# Shaping a minibinder against ribosome-binding factor A

The target is ribosome-binding factor A, a bacterial protein that helps the small ribosomal subunit mature.

Target sequence: MKTVSKERLQSLIQEKLALIIEKEMNDNALHRISITDVILSGDERTAKVYYDMYGDELAMEAVHIKLEKLKGYIRNKLGKTMKIRRLPDIIFERDTRMEMEEKIEKIIHGDDNGQQLDS

Starting binder, 80 residues: MASKEVKEALREILKTGRKHVDDPEELYKALKKHRPVFKDEKEEAAYEALLSLANDAVKYDDKEDVKLVISLIERLYLSQ

Computed backbone of the complex, before any changes:
């Protein structure tokens, strides 16, 4: 019962985490986040869970603190829901990839003549 | 980082938190009592996050969460 592809496992973890946060964490601050991606390590022992939210630095740090305090609880709930023998450890990380993509896009579009001065 | 109303609220919360570092209920009460009218969603999100941490501190009688809330406010308030 453990022959699930990495991609399917990542999607399943993302779906179940979102449900746990929404239904088990009845908290206005946590309801402001979205789980944007789950990336498993090569050995599948660790799952990096990307989340996004809008807020200032204080809001973001407070939510991170809360997720860190709750990650053991969240992992236990995930294990009960998924019924797999080896659940990965959870690492929460704020998703800055969209911010980074926007920066790169502006660099590429704002530099139509190329980055190099010589051609 | 915050409007004058939010900064004044945070100052009162720090005052209460420092006086009652062993009492999560007092921190929570201060946050509820001094809640300002928000003009900015980011300010509201920050305040709700502080309320969330304080609520947990009360639920679990976790005095360390009181210190965390105080530290968070001090660091970000002082940087303004």
């Amino acid at each position: 019962m453990k022959t699930v592809s990495k991609e399917r496992l990542q999607s399943l973890i993302q779906e179940k985490l979102a449900l746990i946060i929404e239904k088990e964490m009845n908290d206005n601050a946590l309801h402001r986040i979205s789980i944007t991606d789950v990336i498993l390590s090569g050995d599948e022992r660790t799952a990096k869970v990307y989340y996004d939210m809008y807020g200032d630095e204080l809001a973001m740090e407070a939510v991170h603190i809360k997720l860190e305090k709750l990650k053991g609880y969240i992992r236990n709930k995930l294990g009960k829901t998924m019924k797999i023998r080896r659940l990965p450890d959870i690492i929460f990380e704020r998703d800055t990839r969209m911010e980074m993509e926007e920066k790169i896009e502006k660099i590429i579009h704002g530099d139509d003549n190329g980055q190099q001065l010589d051609s | 980082m915050a409007s004058k109303e939010v900064k004044e609220a945070l100052r009162e919360i720090l005052k209460t938190g420092r006086k009652h570092v062993d009492d999560p209920e007092e921190l929570y009460k201060a946050l509820k009592k001094h809640r300002p009218v928000f003009k900015d969603e980011k300010e509201e999100a920050a305040y709700e996050a502080l309320l969330s941490l304080a609520n947990d501190a009360v639920k679990y009688d976790d005095k360390e969460d009181v210190k965390l809330v105080i530290s968070l406010i001090e660091r970000l308030y002082l940087s303004q």

The target's site combines a helical stretch, including L58, A59, E61, A62, I65, K66 and K69, with nearby residues such as D27, R32 and G55. The binder meets it mainly through helices 3 and 4. All structures and binding changes here are computational predictions, not observations.

Every swap is made in the binder, and each variant is compared with the baseline, the best design up to that point.

## The contact face of helices 3 and 4

What is A to W at position 49 likely to do to binding?

Result: Likely diminish it greatly. The binder's A49, on helix 3, only grazes the target's A29, A59 and A62. With tryptophan there, no reliable complex emerges, probably because the large ring cannot fit between the surfaces.

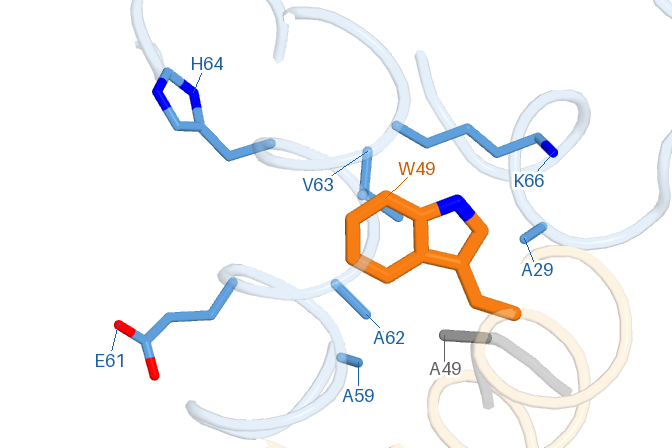
A to W at position 49, laid onto the baseline pose near the target's A29, A59 and A62, with the old side chain gray, the new one orange and target residues blue. The close-ups each come from a single predicted structure, whose polar contacts are dashed; only those that persist from model to model count as bonds in the text.

Do A to D at position 45, A to I at 46, L to Q at 53 and L to K at 72 damage the interface?

Result: Yes, binding likely suffers badly. In the baseline, these positions rest against the target's R32, L58 and A59, A62 and K66, and L58, E61 and A62, respectively. The variant has no dependable placement. Three nonpolar contacts turn polar or charged, a plausible cost, though no single swap can be blamed.

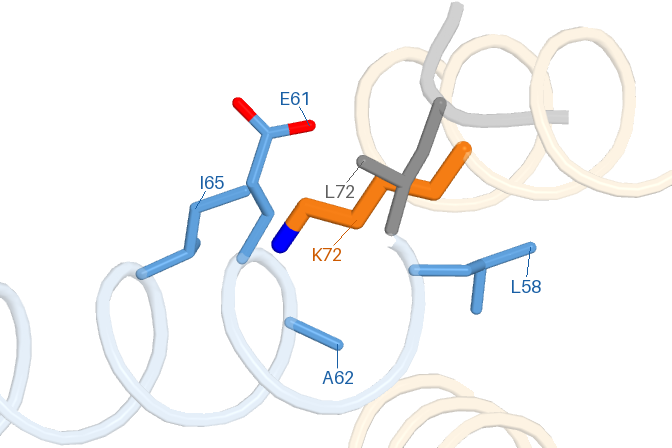
L to K at position 72, laid onto the baseline pose beside the target's L58, E61, A62 and I65.

Would L to R at position 53 improve on the baseline?

Result: No, it is a predicted setback. The binder's L53 lies against the target's A62 and K66, while the arginine variant cannot be placed with confidence. A positive charge probably suits neither the small nonpolar alanine nor the like-charged lysine.

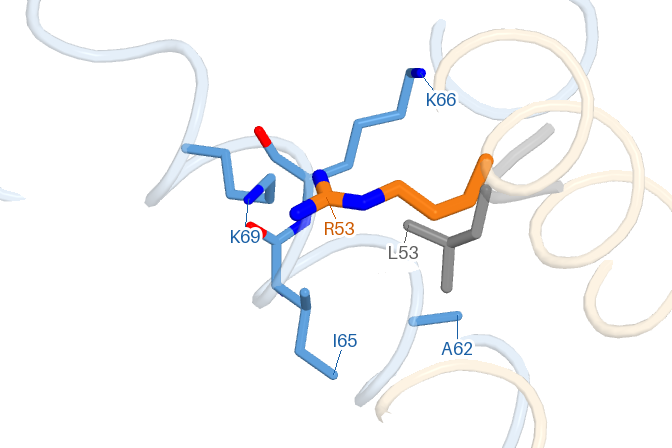
L to R at position 53, laid onto the baseline pose near the target's A62, I65, K66 and K69.

Is a variant with R to K at position 75 expected to bind better or worse?

Result: Neither, it is predicted to be about the same. Lysine keeps this helix 4 position's salt bridge with the target's E61 and also leans on its L58. Either positive side chain seems to serve, and the baseline keeps arginine.

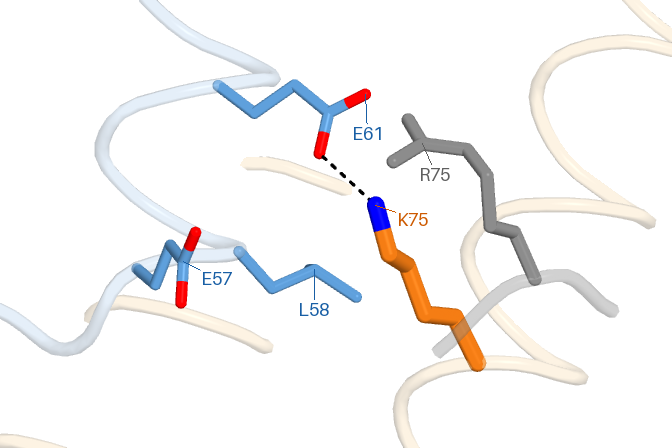
R to K at position 75, with the target's E57, L58 and E61.

Do M to R at position 1, K to T at 42, A to D at 45 and S to D at 52 strengthen binding?

Result: No, predicted binding gets much weaker. The binder's M1 has no lasting contact, but its K42 touches the target's G55, its A45 touches R32, and its S52 hydrogen-bonds to D27 and K66. No trustworthy complex forms. Aspartate at 52 may repel the target's D27, though the swaps cannot be separated.

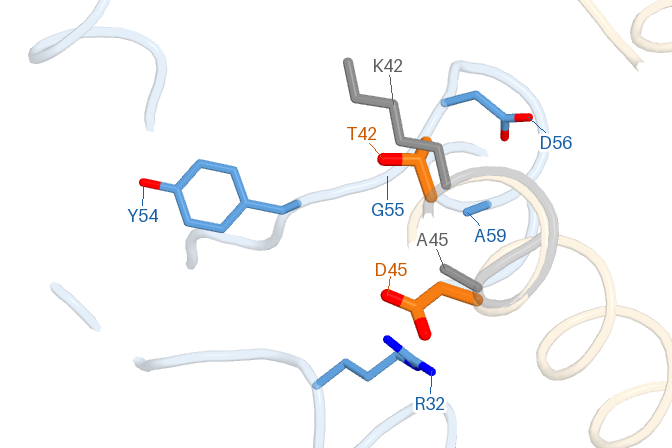
K to T at position 42 and A to D at 45, laid onto the baseline pose near the target's R32, Y54 and G55.

Is A to D at position 49 beneficial, detrimental or neutral?

Result: Detrimental, by prediction. Alanine's light contact with three target alanines gives way to an uncertain placement. Together with the tryptophan variant, this suggests a tight, nonpolar spot that accepts neither bulk nor a buried charge.

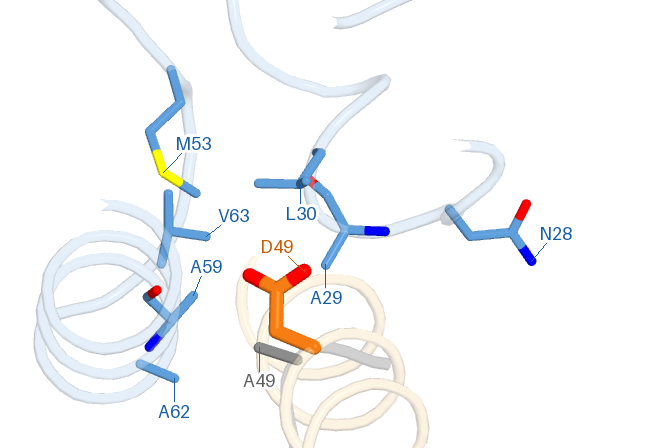
A to D at position 49, laid onto the baseline pose near the target's A29, A59 and A62.

## The outer helices and the polar rim

What is K to E at position 19 likely to do to binding?

Result: Likely enhance it, and this variant becomes the baseline. Neither residue at this helix 1 position makes steady contact with the target. Elsewhere, the binder's L53 gains the target's I65, while its L50 loses L58 and its L72 loses E61 and A62. These shifts do not explain the gain.

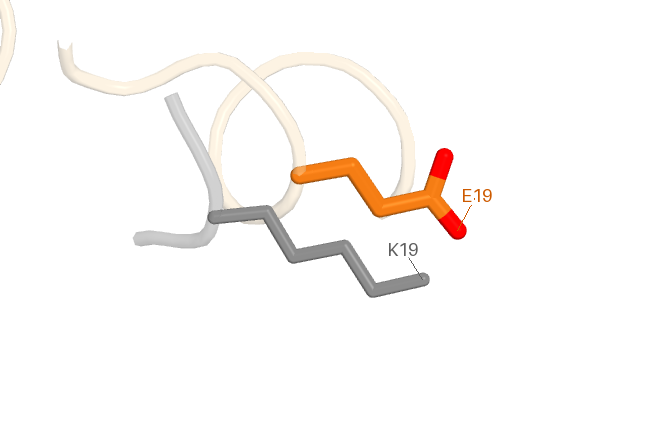
K to E at position 19, with no target residue close enough to draw.

Do H to N at position 34, L to I at 50, N to R at 55 and D to A at 65 damage the interface?

Result: No, they likely benefit binding, and all four join the baseline. The binder's new R55 forms a salt bridge with the target's D27, despite lying near its positive K66. Position 50 now brushes the target's L58 as well as A62, position 65 gives up a salt bridge with its K69, and position 34 stays out of contact. The new charge pair may help, but no variant isolates it.

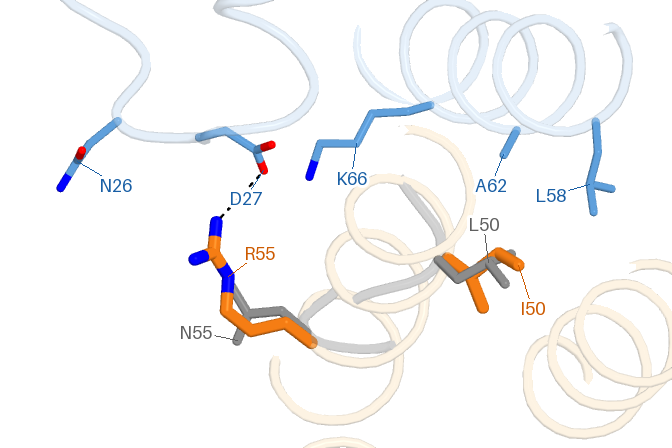
N to R at position 55 and L to I at 50, with the target's D27, L58, A62 and K66.

Would E to Q at position 41, K to A at 42, R to N at 55 and D to N at 56 improve on the baseline?

Result: No, they are a large predicted setback. In the baseline, E41 has no steady partner, K42 touches the target's G55, and R55 and D56 form salt bridges with the target's D27 and K66. The variant finds no convincing placement. Removing both charge pairs is one possible reason.

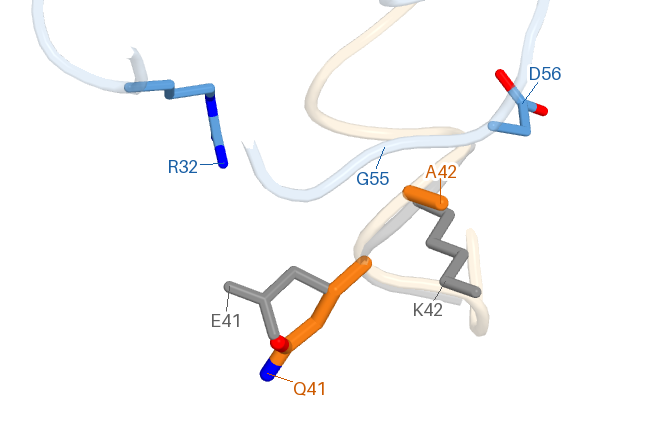
K to A at position 42 and E to Q at 41, laid onto the baseline pose near the target's R32, G55 and D56.

## The ends of the helices and of the chain

Is a variant with A to I at position 45 expected to bind better or worse?

Result: Better; predicted binding improves, and the swap enters the baseline. Alanine reaches only the target's R32, whereas isoleucine also meets its Y54, probably burying more nonpolar surface. The binder's E48 gains a salt bridge with the target's R32, and its I50 and Y60 settle against the target's L58 and L70. Its A49 and L68 loosen their contacts with the target's A62 and I65.

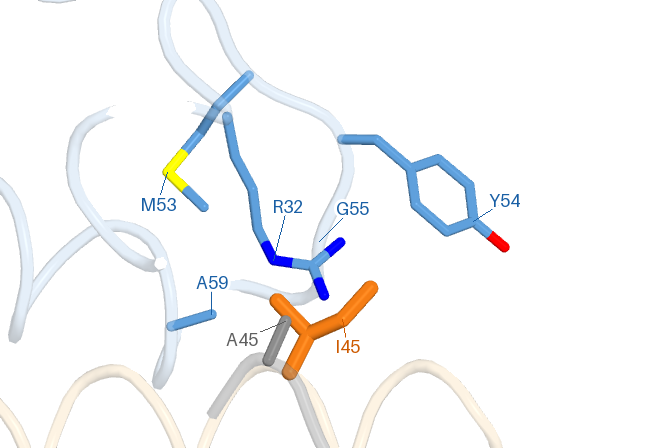
A to I at position 45, with the target's R32, M53, Y54 and G55.

Does L to V at position 76 strengthen binding?

Result: No, predicted binding gets weaker. Valine still touches the target's L58, but the binder's R75 no longer does, and its E48 and Y60 lose the target's R32 and L70. The shorter side chain may seat helix 4 differently, with effects across the interface.

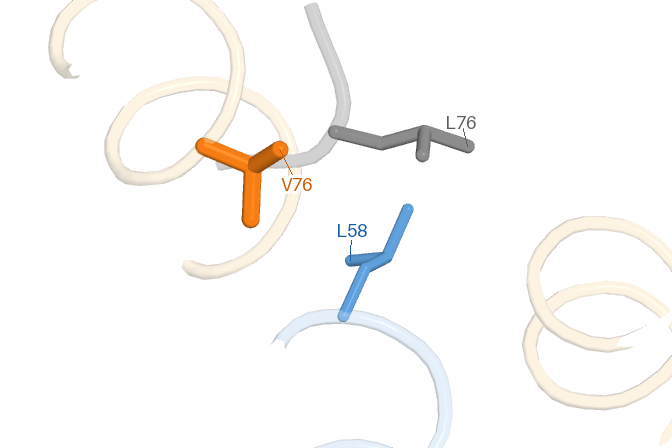
L to V at position 76 beside the target's L58, with the old binder laid onto the new pose.

Is M to G at position 1 beneficial, detrimental or neutral?

Result: Neutral, by prediction. Neither residue at the tip of the chain holds a contact with the target, so little change is unsurprising. The baseline keeps methionine.

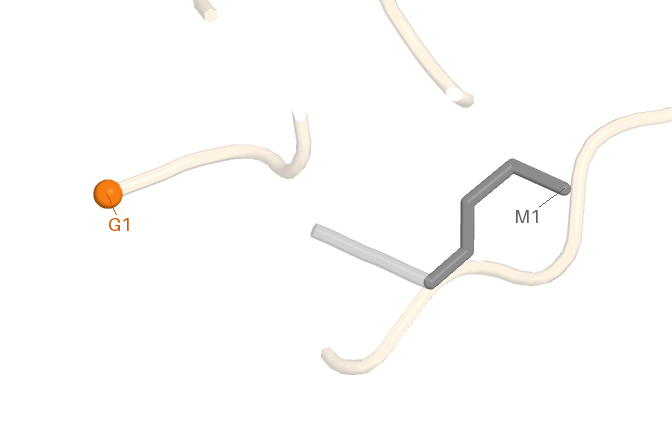
M to G at position 1, with the old binder laid onto the new pose and no target residue close enough to draw.

## Around the target's L58, A62 and I65

What are L to I at position 14, I to E at 45, D to Q at 56 and L to K at 72 likely to do to binding?

Result: Likely diminish it sharply. The binder's L14 lies away from the interface, but its I45 covers the target's R32 and Y54, its D56 pairs with K66, and its L72 covers L58 and A62. No reliable complex remains. Charging two nonpolar contacts while removing a salt bridge could account for this.

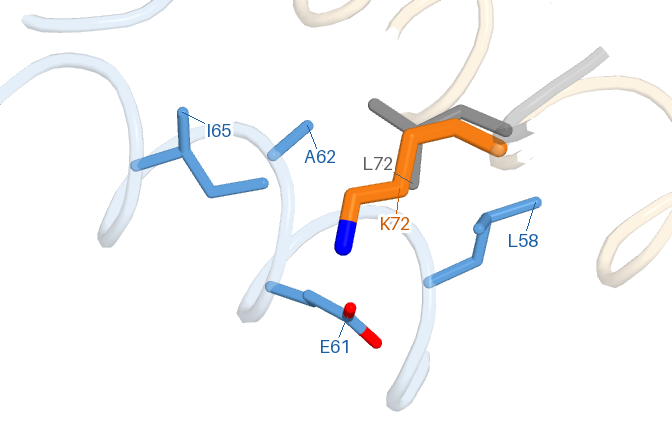
L to K at position 72, laid onto the baseline pose beside the target's L58, E61, A62 and I65.

Do S to R at position 52, L to F at 53, R to A at 55 and Y to V at 60 damage the interface?

Result: Yes, binding likely suffers severely. These helix 3 positions supply hydrogen bonds to the target's D27 and K66, packing against its A62, I65 and K66, a salt bridge with its D27, and contact with its L70. The variant cannot be placed reliably. Crowding at 52 and 53 may combine with lost reach at 55 and 60.

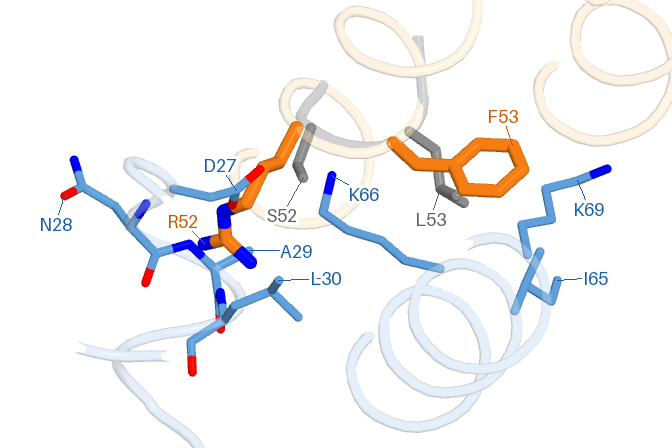
L to F at position 53 and S to R at 52, laid onto the baseline pose near the target's D27, I65 and K66.

Would L to V at position 68 improve on the baseline?

Result: No, it is predicted to be a lateral change. Leucine on helix 4 only skims the target's I65 and K69, while valine sits against its I65. Either nonpolar residue seems acceptable, and leucine stays.

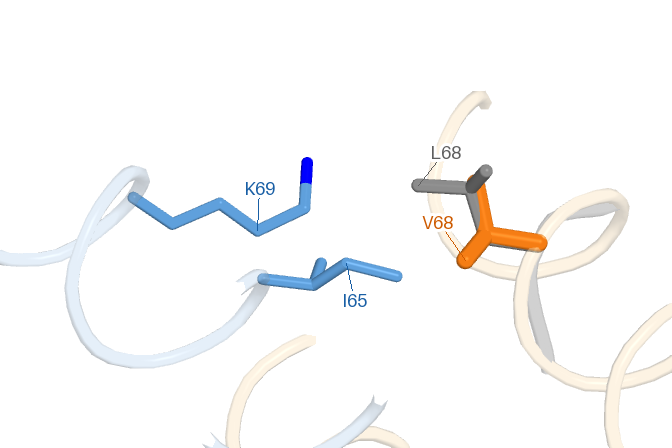
L to V at position 68, with the target's I65 and K69.

Is a variant with A to M at position 46 expected to bind better or worse?

Result: Worse; predicted binding drops steeply. Methionine meets the target's L58 and A59 just as alanine does, but the binder's E48, I50 and Y60 lose the target's R32, L58 and L70. The longer side chain probably wedges helix 3 out of position.

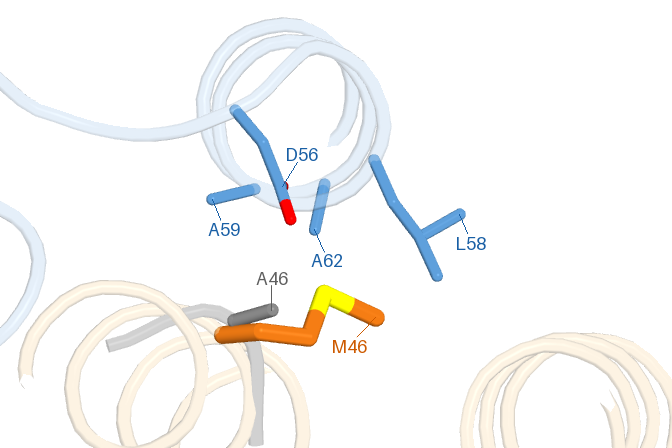
A to M at position 46, with the target's D56, L58, A59 and A62.

Do A to G at position 46, I to T at 50, L to I at 53 and R to G at 55 strengthen binding?

Result: No, predicted binding gets far weaker. Positions 46 and 50 now only graze the surface around the target's L58, and position 55 loses its salt bridge with the target's D27. Isoleucine at 53 keeps leucine's partners. The binder's L68 gains the target's I65, but its Y60 and R75 lose L70 and L58. Thinner packing and two helix-loosening glycines may both contribute.

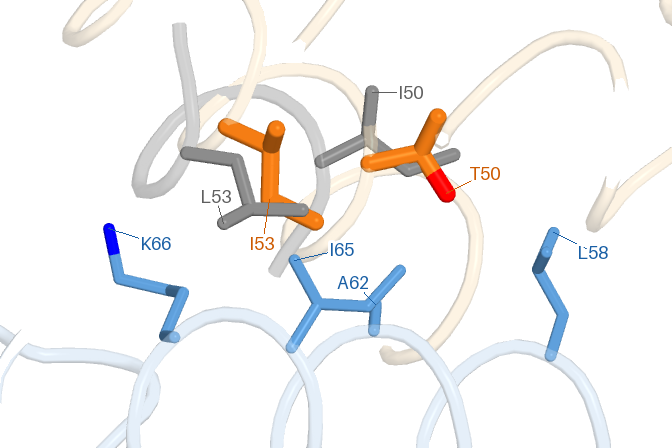
L to I at position 53 and I to T at 50, with the target's L58, A62, I65 and K66.

## The whole interface

The best design carries K to E at position 19, H to N at 34, A to I at 45, L to I at 50, N to R at 55 and D to A at 65. Its complex is modelled with confidence, and it is predicted to bind far better than the start.

Final binder: MASKEVKEALREILKTGREHVDDPEELYKALKKNRPVFKDEKEEIAYEAILSLARDAVKYDDKEAVKLVISLIERLYLSQ

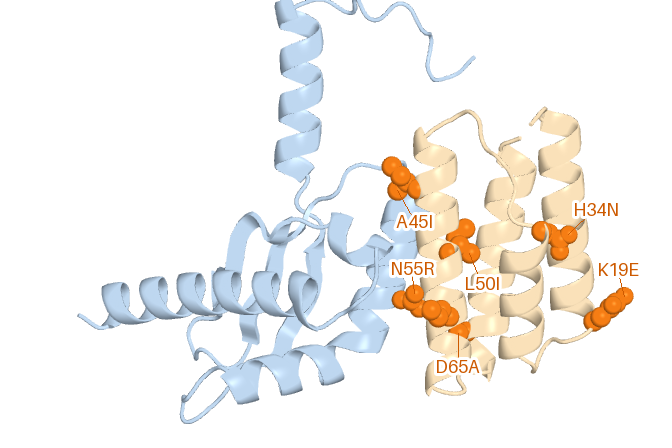
The final complex, with the target pale blue, the binder pale orange and side chains that differ from the start as orange spheres.

The predictions favor a nonpolar center, with the binder's I50, L53, L72 and L76 covering the target's L58, A62 and I65. Size matters: alanine is preferred at binder positions 46 and 49, isoleucine over alanine at 45, and leucine over valine at 76. At the edge, the binder's Y60 reaches the target's L70.

Around this center, the favored design matches polar partners. The binder's S52 hydrogen-bonds to the target's D27 and K66, and its E48, R55, D56, D62 and R75 pair with the target's R32, D27, K66, K69 and E61, respectively. Lysine also serves at 75, but the other pairings are not tested singly.

The predictions argue against bulk at binder positions 46 and 49, and against aspartate at 49 or arginine at 53. Less directly, through combined swaps, they also discourage charging positions 45 and 72 or stripping the salt bridges at 55 and 56.